The target is 6-carboxy-5,6,7,8-tetrahydropterin synthase from Gammaproteobacteria.

Target sequence: MTRLFVNRLTVIDFSYLDPHRGLLGESWLVDVELEGGLDAQGMVLDFAEVKRQVKQSLDQHFDHKLLVPNANPGLKLTQQGEMLELRFTLDNGRFIHHRSPTDAICLIDALRIDSEAVTQAIEATLTPLMPTNVKRLGIHLYPEPCDGAGYQYSHGLQQHAGNCQRIAHGHRSPIQILRNGQRDATLEQEWAARWRDIFICSRSYVQGENVEDGVRYLQIAYQAAQGPFELQLPASCCYLIDTDSTVENLAQHIAETLKAEHPSEHFLVRAYEGVGKGAIGEA

Starting minibinder sequence: MLKIFKSLPESYQIVFILQFAVFSDEGMSDEEMKELVKELSKKQAKRLRKIVKKVVKMLKSGKFKRKDVKEKKDEYIKRANRLIEILEEK

Backbone model:
Amino acid sequence: MTRLFVNRLTVIDFSYLDPHRGLLGESWLVDVELEGGLDAQGMVLDFAEVKRQVKQSLDQHFDHKLLVPNANPGLKLTQQGEMLELRFTLDNGRFIHHRSPTDAICLIDALRIDSEAVTQAIEATLTPLMPTNVKRLGIHLYPEPCDGAGYQYSHGLQQHAGNCQRIAHGHRSPIQILRNGQRDATLEQEWAARWRDIFICSRSYVQGENVEDGVRYLQIAYQAAQGPFELQLPASCCYLIDTDSTVENLAQHIAETLKAEHPSEHFLVRAYEGVGKGAIGEA
Amino acid sequence: MLKIFKSLPESYQIVFILQFAVFSDEGMSDEEMKELVKELSKKQAKRLRKIVKKVVKMLKSGKFKRKDVKEKKDEYIKRANRLIEILEEK
């Protein structure tokens, strides 16, 4: 038996529903381990092909989706043709409503979304796709190590031609802020607190608001190439901007906001879109 | 009910049974549960059995903070245990 591994095969970026924290963005690195015997040519695996299939399956079934804990008693799902509608009631009684094409949602067999539950779902999806000489498949999911500040955000980009048009997908993103050329850990942490577990959206996507049980909710919706998307969540979980929420616009927004608060200083902001990429804003 | 159930995608069938049999206001009769469980593949039934056992464990632990869930805890556990019995007979 031979065991092979690939560290950092890919990143999955997604949003998920948590009964305590609500709607969260996440970015997990994916490590893969395979165990198998030799084939008729004395080869364990076509390693390049297995890696391709694993990455393709993760992209198809998990990446850029809203992961939903289907065993949570706060969840109510209704299918309406090709659309899936959900209401997810949090531990504190607040709710999140989401309606989308079915492919924008990933149902996870769990009461809560965590790395164990998603690992089991990935392994169940991948195992039937492995060659017969593969005896065991192991998946390890983890956030990128970050010594500094970061935030978890969710968003959707109405005019995106690909899966970023889905209204609820997201990232775990480091942030770095240089104040007059110097890293400022306090500003980094303060901004990360502003965007803790946040939904970021263009003001133009807001269709209305309502009050339910004393809580103000925003109603957010748009029509995109994949279909209609709707999201309703507490206004306190939303951050509205005057642009689309592309990472370049987010980086510039942060820099300009800090400049307005400290007009005599210079700010350079590195805002990440998940793991290993992002944009620079400067004011 | 059965016609609607059979029209659902495979992953939704599992959620449908869980939500209606355990968490709905009225629950589901034994006959209705048996009818729907009969339509599940062995793989689906195994997945559903694992989920329902986790639900029972969580309900017994008291980890749910919602007042309405806490008030119906014993009823949900009773329904979930009955569904497990039906799944194990399959």

Every structure and binding outcome described here is a computational prediction, not a measurement.

## Mutant 1: Y12E

What does Y12E, in the binder's helix 2, do to binding?

Predicted affinity falls sharply, so the starting design remains the parent. Y12 rests against target Q79, L84, T102 and L107, whereas the mutant cannot be placed reliably. A charged glutamate probably suits this partly hydrophobic patch poorly.

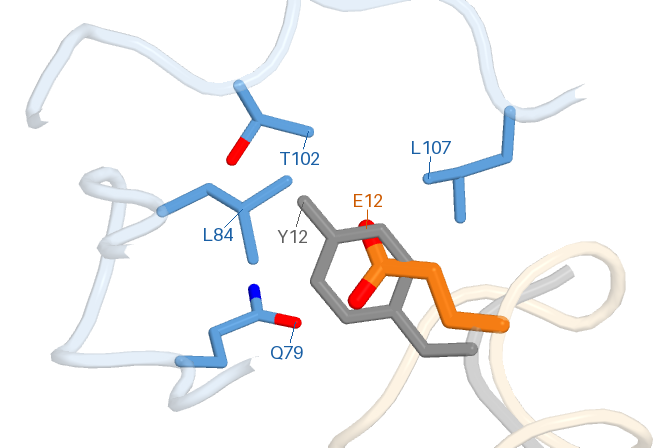
Y12E overlaid on the parent's pose, with the old side chain gray, the new one orange and target Q79, L84, T102 and L107 blue. The close-ups each come from a single predicted structure, whose polar contacts are dashed; the text counts only contacts that most of the models share.

## Mutant 2: Y12L+R47I

How does Y12L+R47I, with aliphatic swaps in helices 2 and 4, fare?

It is predicted to bind far worse, and no dependable pose emerges. Both the Y12 ring and R47's salt bridge to target D109 are removed, and either loss could be responsible.

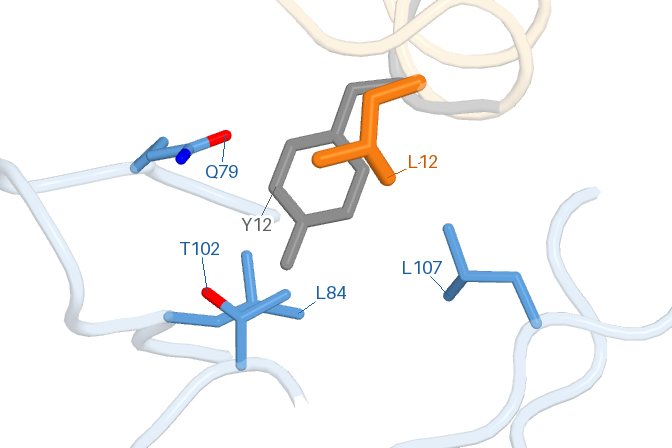
Y12L overlaid on the parent's pose, beside target Q79, L84, T102 and L107.

## Mutant 3: K54N

What follows from K54N in helix 4?

The modelled interaction gets much weaker. K54 only grazes target D109, L111 and Q120, yet the mutant has no trustworthy pose. Such light contacts do not explain the size of the loss.

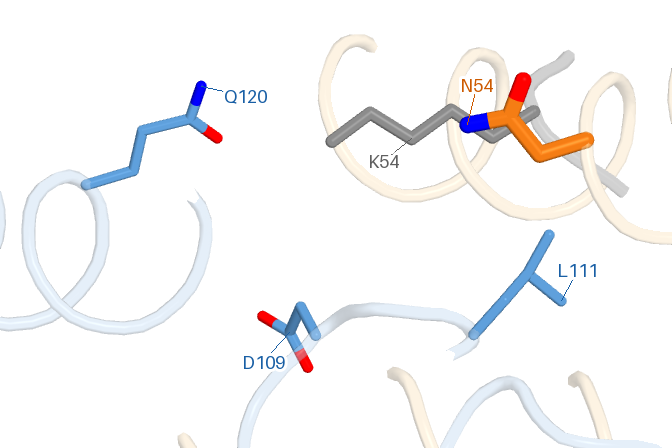
K54N with target D109, L111 and Q120.

## Mutant 4: Q19A

How does the complex respond to Q19A in helix 2?

The swap is predicted to destabilize it greatly. Q19 hydrogen-bonds to the backbone of target L75, which alanine's methyl group cannot do. The mutant's placement is uncertain, suggesting that this bond helps anchor the helix.

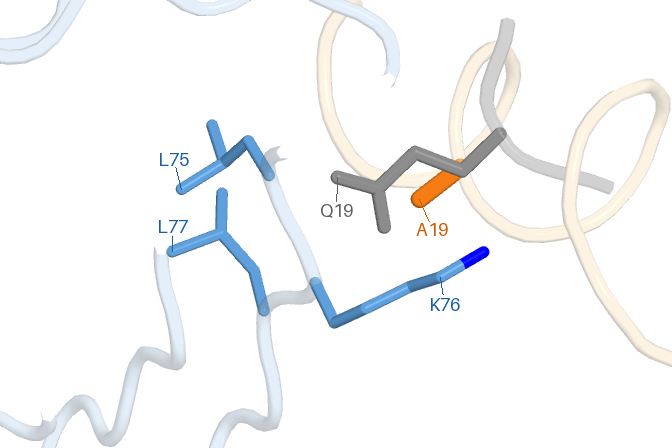
Q19A with target L75, K76 and L77.

## Mutant 5: V55W

What happens when V55W enlarges a side chain in helix 4?

The mutant badly underperforms in silico. V55 just brushes target A71 and L111, and with tryptophan no reliable pose is found. The bulky ring may not fit.

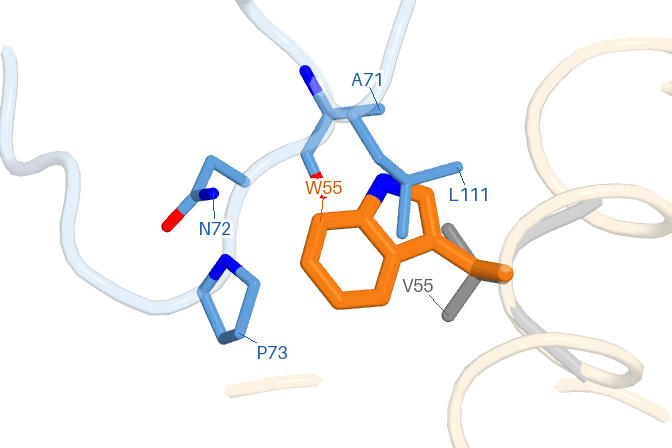
V55W overlaid on the parent's pose, near target A71, N72, P73 and L111.

## Mutant 6: P9S+I14N

What comes of P9S+I14N, two polar swaps in a loop and helix 2?

Predicted affinity rises sharply, and this mutant becomes the parent. I14 had no lasting target contact, but N14 hydrogen-bonds to target D109. Meanwhile S9 gives up proline's contact with target Q79, R47 loses its salt bridge, and I51 leaves target A71. The new bond may help, but neither swap can be credited alone.

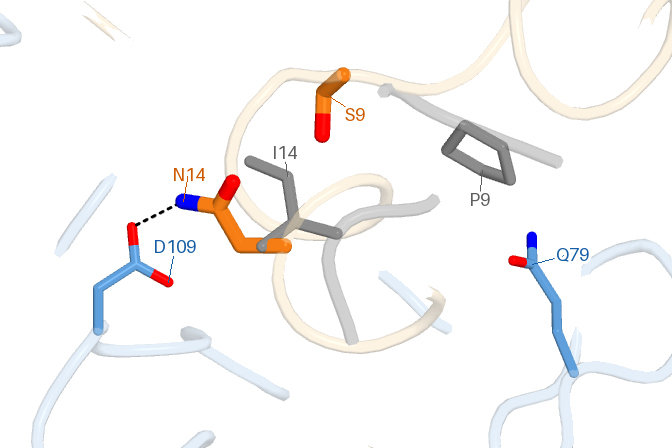
P9S+I14N with target Q79 and D109.

## Mutant 7: F23Y

Does the hydroxyl added by F23Y in helix 2 matter?

Yes, the mutant is predicted to bind better and is carried forward. The ring stays against target P73 and gains a hydrogen bond to the backbone of target A71, plausibly securing that loop. Binder I51 also gains contacts with target A71 and A110, as does M58 with target P73.

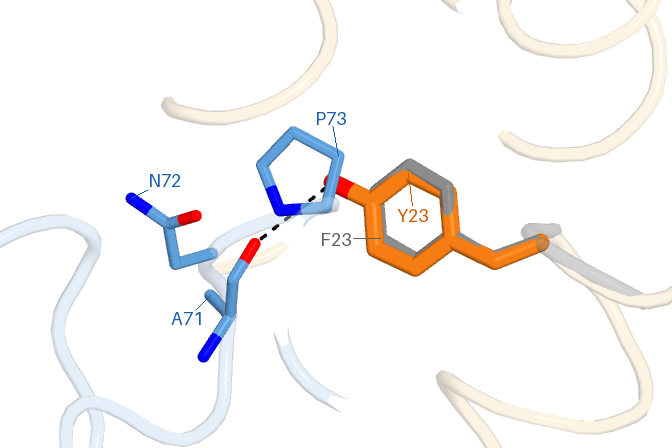
F23Y with target A71, N72 and P73.

## Mutant 8: Q44D

What is the effect of Q44D, which adds negative charge to helix 4?

The modelled interaction gets stronger, and the swap is kept. Neither residue consistently touches the target, while binder S11 loses contact with target L107 and N14 loses its hydrogen bond to target D109. The contacts leave the gain unexplained.

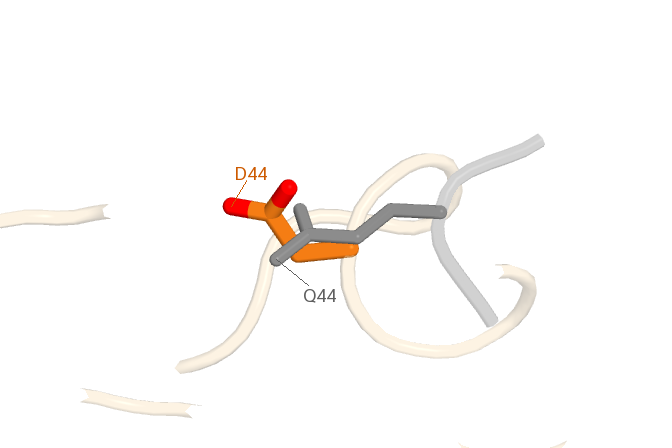
Q44D, with no target residue close enough to draw.

## Mutant 9: Y12K+Y23F

How does Y12K+Y23F, replacing two tyrosines in helix 2, compare with the parent?

It underperforms in silico. The pose shifts, with K12 meeting target T102 where Y12 met L77 and Q79. F23 keeps target P73 but cannot bond to the A71 backbone. Binder V15 and F16 gain contacts, but Q19 loses a bond to target L77 and R47 loses the salt bridge the parent had regained. The two swaps' effects cannot be separated.

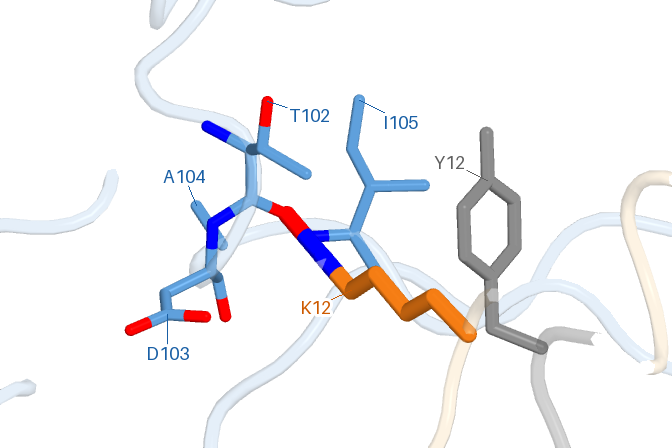
Y12K with the old binder overlaid on the new pose, near target T102, D103, A104 and I105.

## Mutant 10: Y12W

What does the larger ring of Y12W do?

It is predicted to destabilize the complex severely. W12 keeps target L77 and reaches L84 and L107, but loses Q79. Being aromatic is apparently not enough here, and tyrosine's size or hydroxyl may matter.

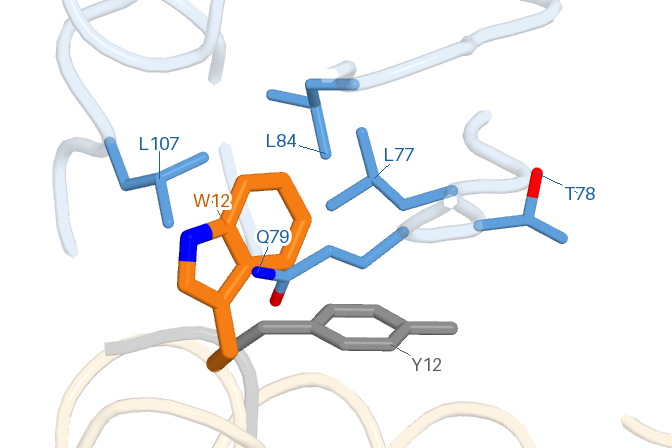
Y12W with target L77, Q79, L84 and L107.

## Mutant 11: M58F

How does M58F in helix 4 turn out?

It outperforms the parent in silico and replaces it. In the parent, M58 touches only target L111, whereas F58 spans both P73 and L111. The rigid ring probably covers these nonpolar loop residues more fully.

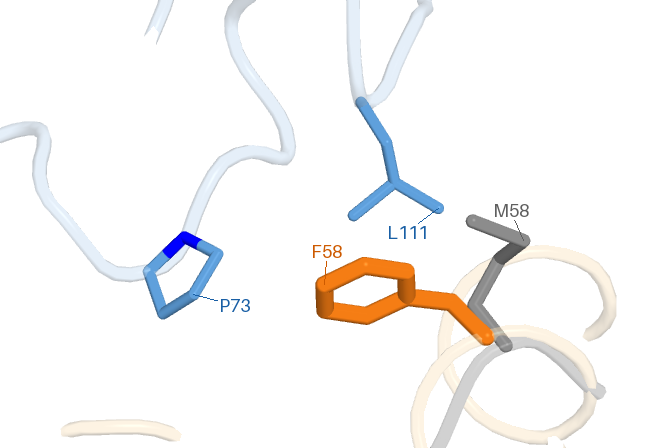
M58F with target P73 and L111.

## Mutant 12: Y12Q+R47K

What results from Y12Q+R47K?

Predicted affinity falls. Q12 hydrogen-bonds to target Q79 but lacks tyrosine's contact with L77, and K47, though still positive, does not hold the salt bridge to target D109. Binder S11 and N14 gain hydrogen bonds, while S9 loses those it makes to target Q79 in the parent. Either swap may contribute.

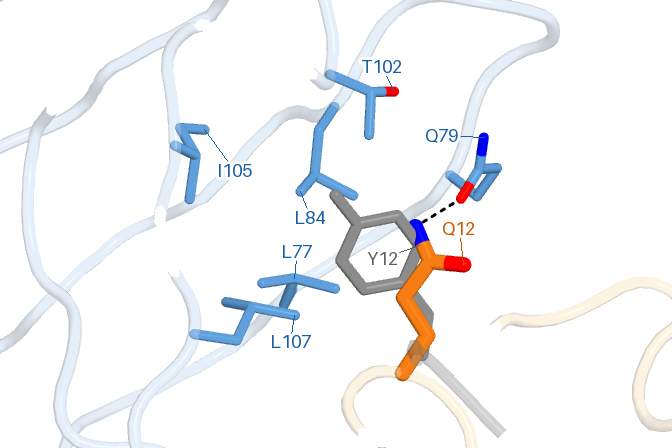
Y12Q with target L77, Q79, L84, T102, I105 and L107.

## Mutant 13: R66H

What does R66H, in the loop after helix 4, change?

The mutant is predicted to bind worse. R66 lies against target T89 and D91 and hydrogen-bonds to the T89 backbone, whereas the shorter, mostly neutral histidine merely touches T89. Binder S9 also loses its bonds to target Q79, and V15 its contact with target L77.

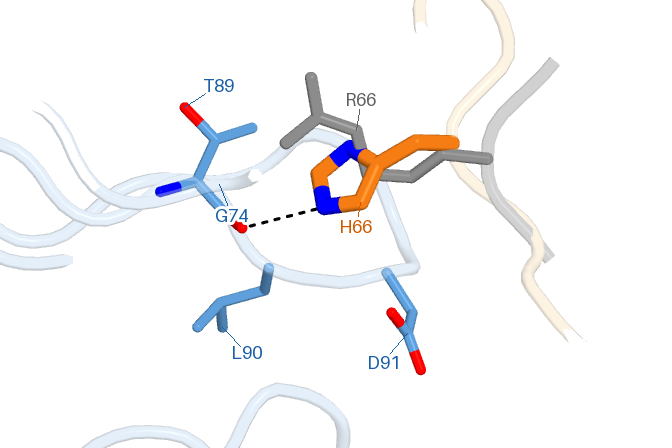
R66H with target G74, T89, L90 and D91.

## Mutant 14: Y23F+R66H

What about the combination Y23F+R66H?

The modelled interaction gets weaker than the parent's. F23 loses target N72 and the bond to A71, and binder Q19 loses its bond to target L75. This time H66 hydrogen-bonds to target T89 and D91, so short reach alone cannot explain histidine's results.

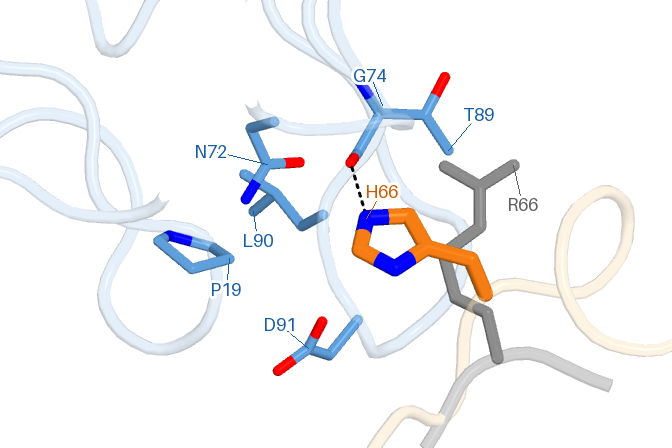
R66H with target residues including N72, G74, T89 and D91.

## Mutant 15: Q19W

How does Q19W, trading an amide for a ring, fare?

Predicted affinity falls steeply. In the parent, Q19 hydrogen-bonds to the backbones of target L75 and L77. W19 leans on target L75 and K76 but makes neither bond. Together with Q19A, this suggests that the strand needs a well-placed hydrogen-bonding partner.

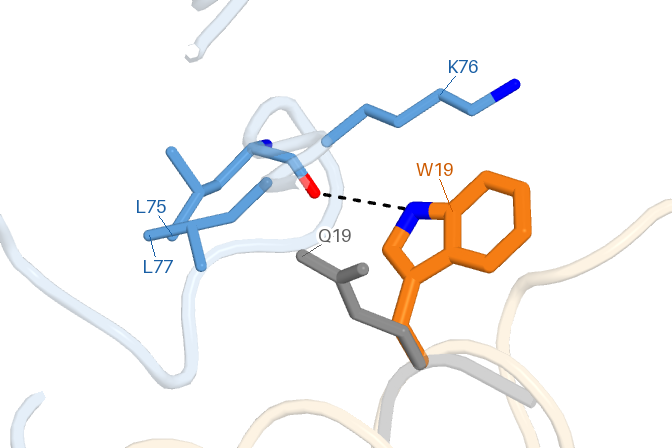
Q19W with target L75, K76 and L77.

## Mutant 16: I51L

Does I51L, which moves a side-chain branch in helix 4, make a difference?

Predicted affinity is essentially unchanged, and the parent stays. Both residues contact target A71, D109 and A110, so this spot seems to accept either shape.

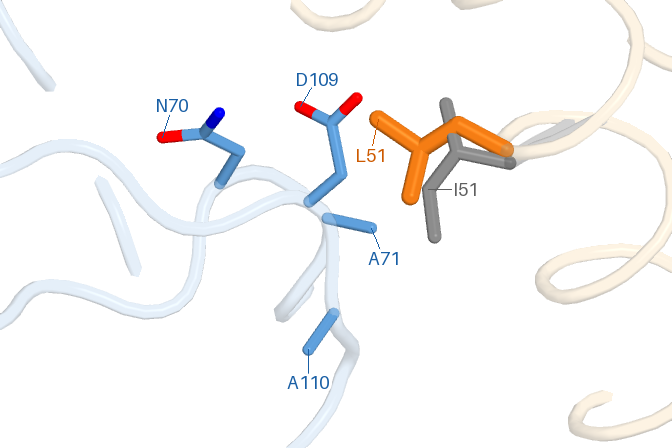
I51L with target N70, A71, D109 and A110.

## What the predictions favor

The best design carries P9S+I14N+F23Y+Q44D+M58F. Its interface is confidently modelled, and it is predicted to bind far better than the start.

Final sequence: MLKIFKSLSESYQNVFILQFAVYSDEGMSDEEMKELVKELSKKDAKRLRKIVKKVVKFLKSGKFKRKDVKEKKDEYIKRANRLIEILEEK

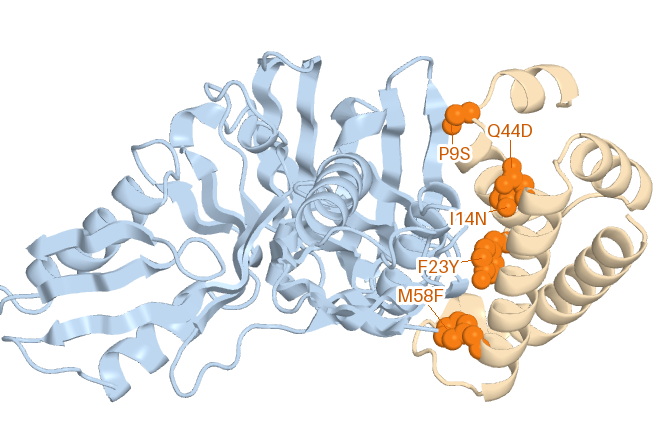
The final complex, with the target pale blue, the binder pale orange and side chains that differ from the start as orange spheres.

On binder helix 2, the predictions favor tyrosine at 12 against target L77 and Q79, plus side chains that bond to the target's backbone: glutamine at 19 for L75 and L77, and tyrosine at 23 for A71. Nonpolar V15 and L18 lie between them, and nearby S9 bonds to target Q79.

On helix 4, they favor isoleucine or leucine at 51, phenylalanine at 58 over target P73 and L111, and lysine at 54, which bonds to target Q120 in the final model. R47 pairs with target D109, though it is never swapped alone, and aspartate at 44 is favored without a clear contact. Beyond this helix, arginine is preferred to histidine at 66, beside target T89 and D91, and V69 adds contact with target P73.

The predictions argue against replacing binder Y12 or Q19, removing the hydroxyl at 23, shortening K54 to asparagine, or putting tryptophan at 55.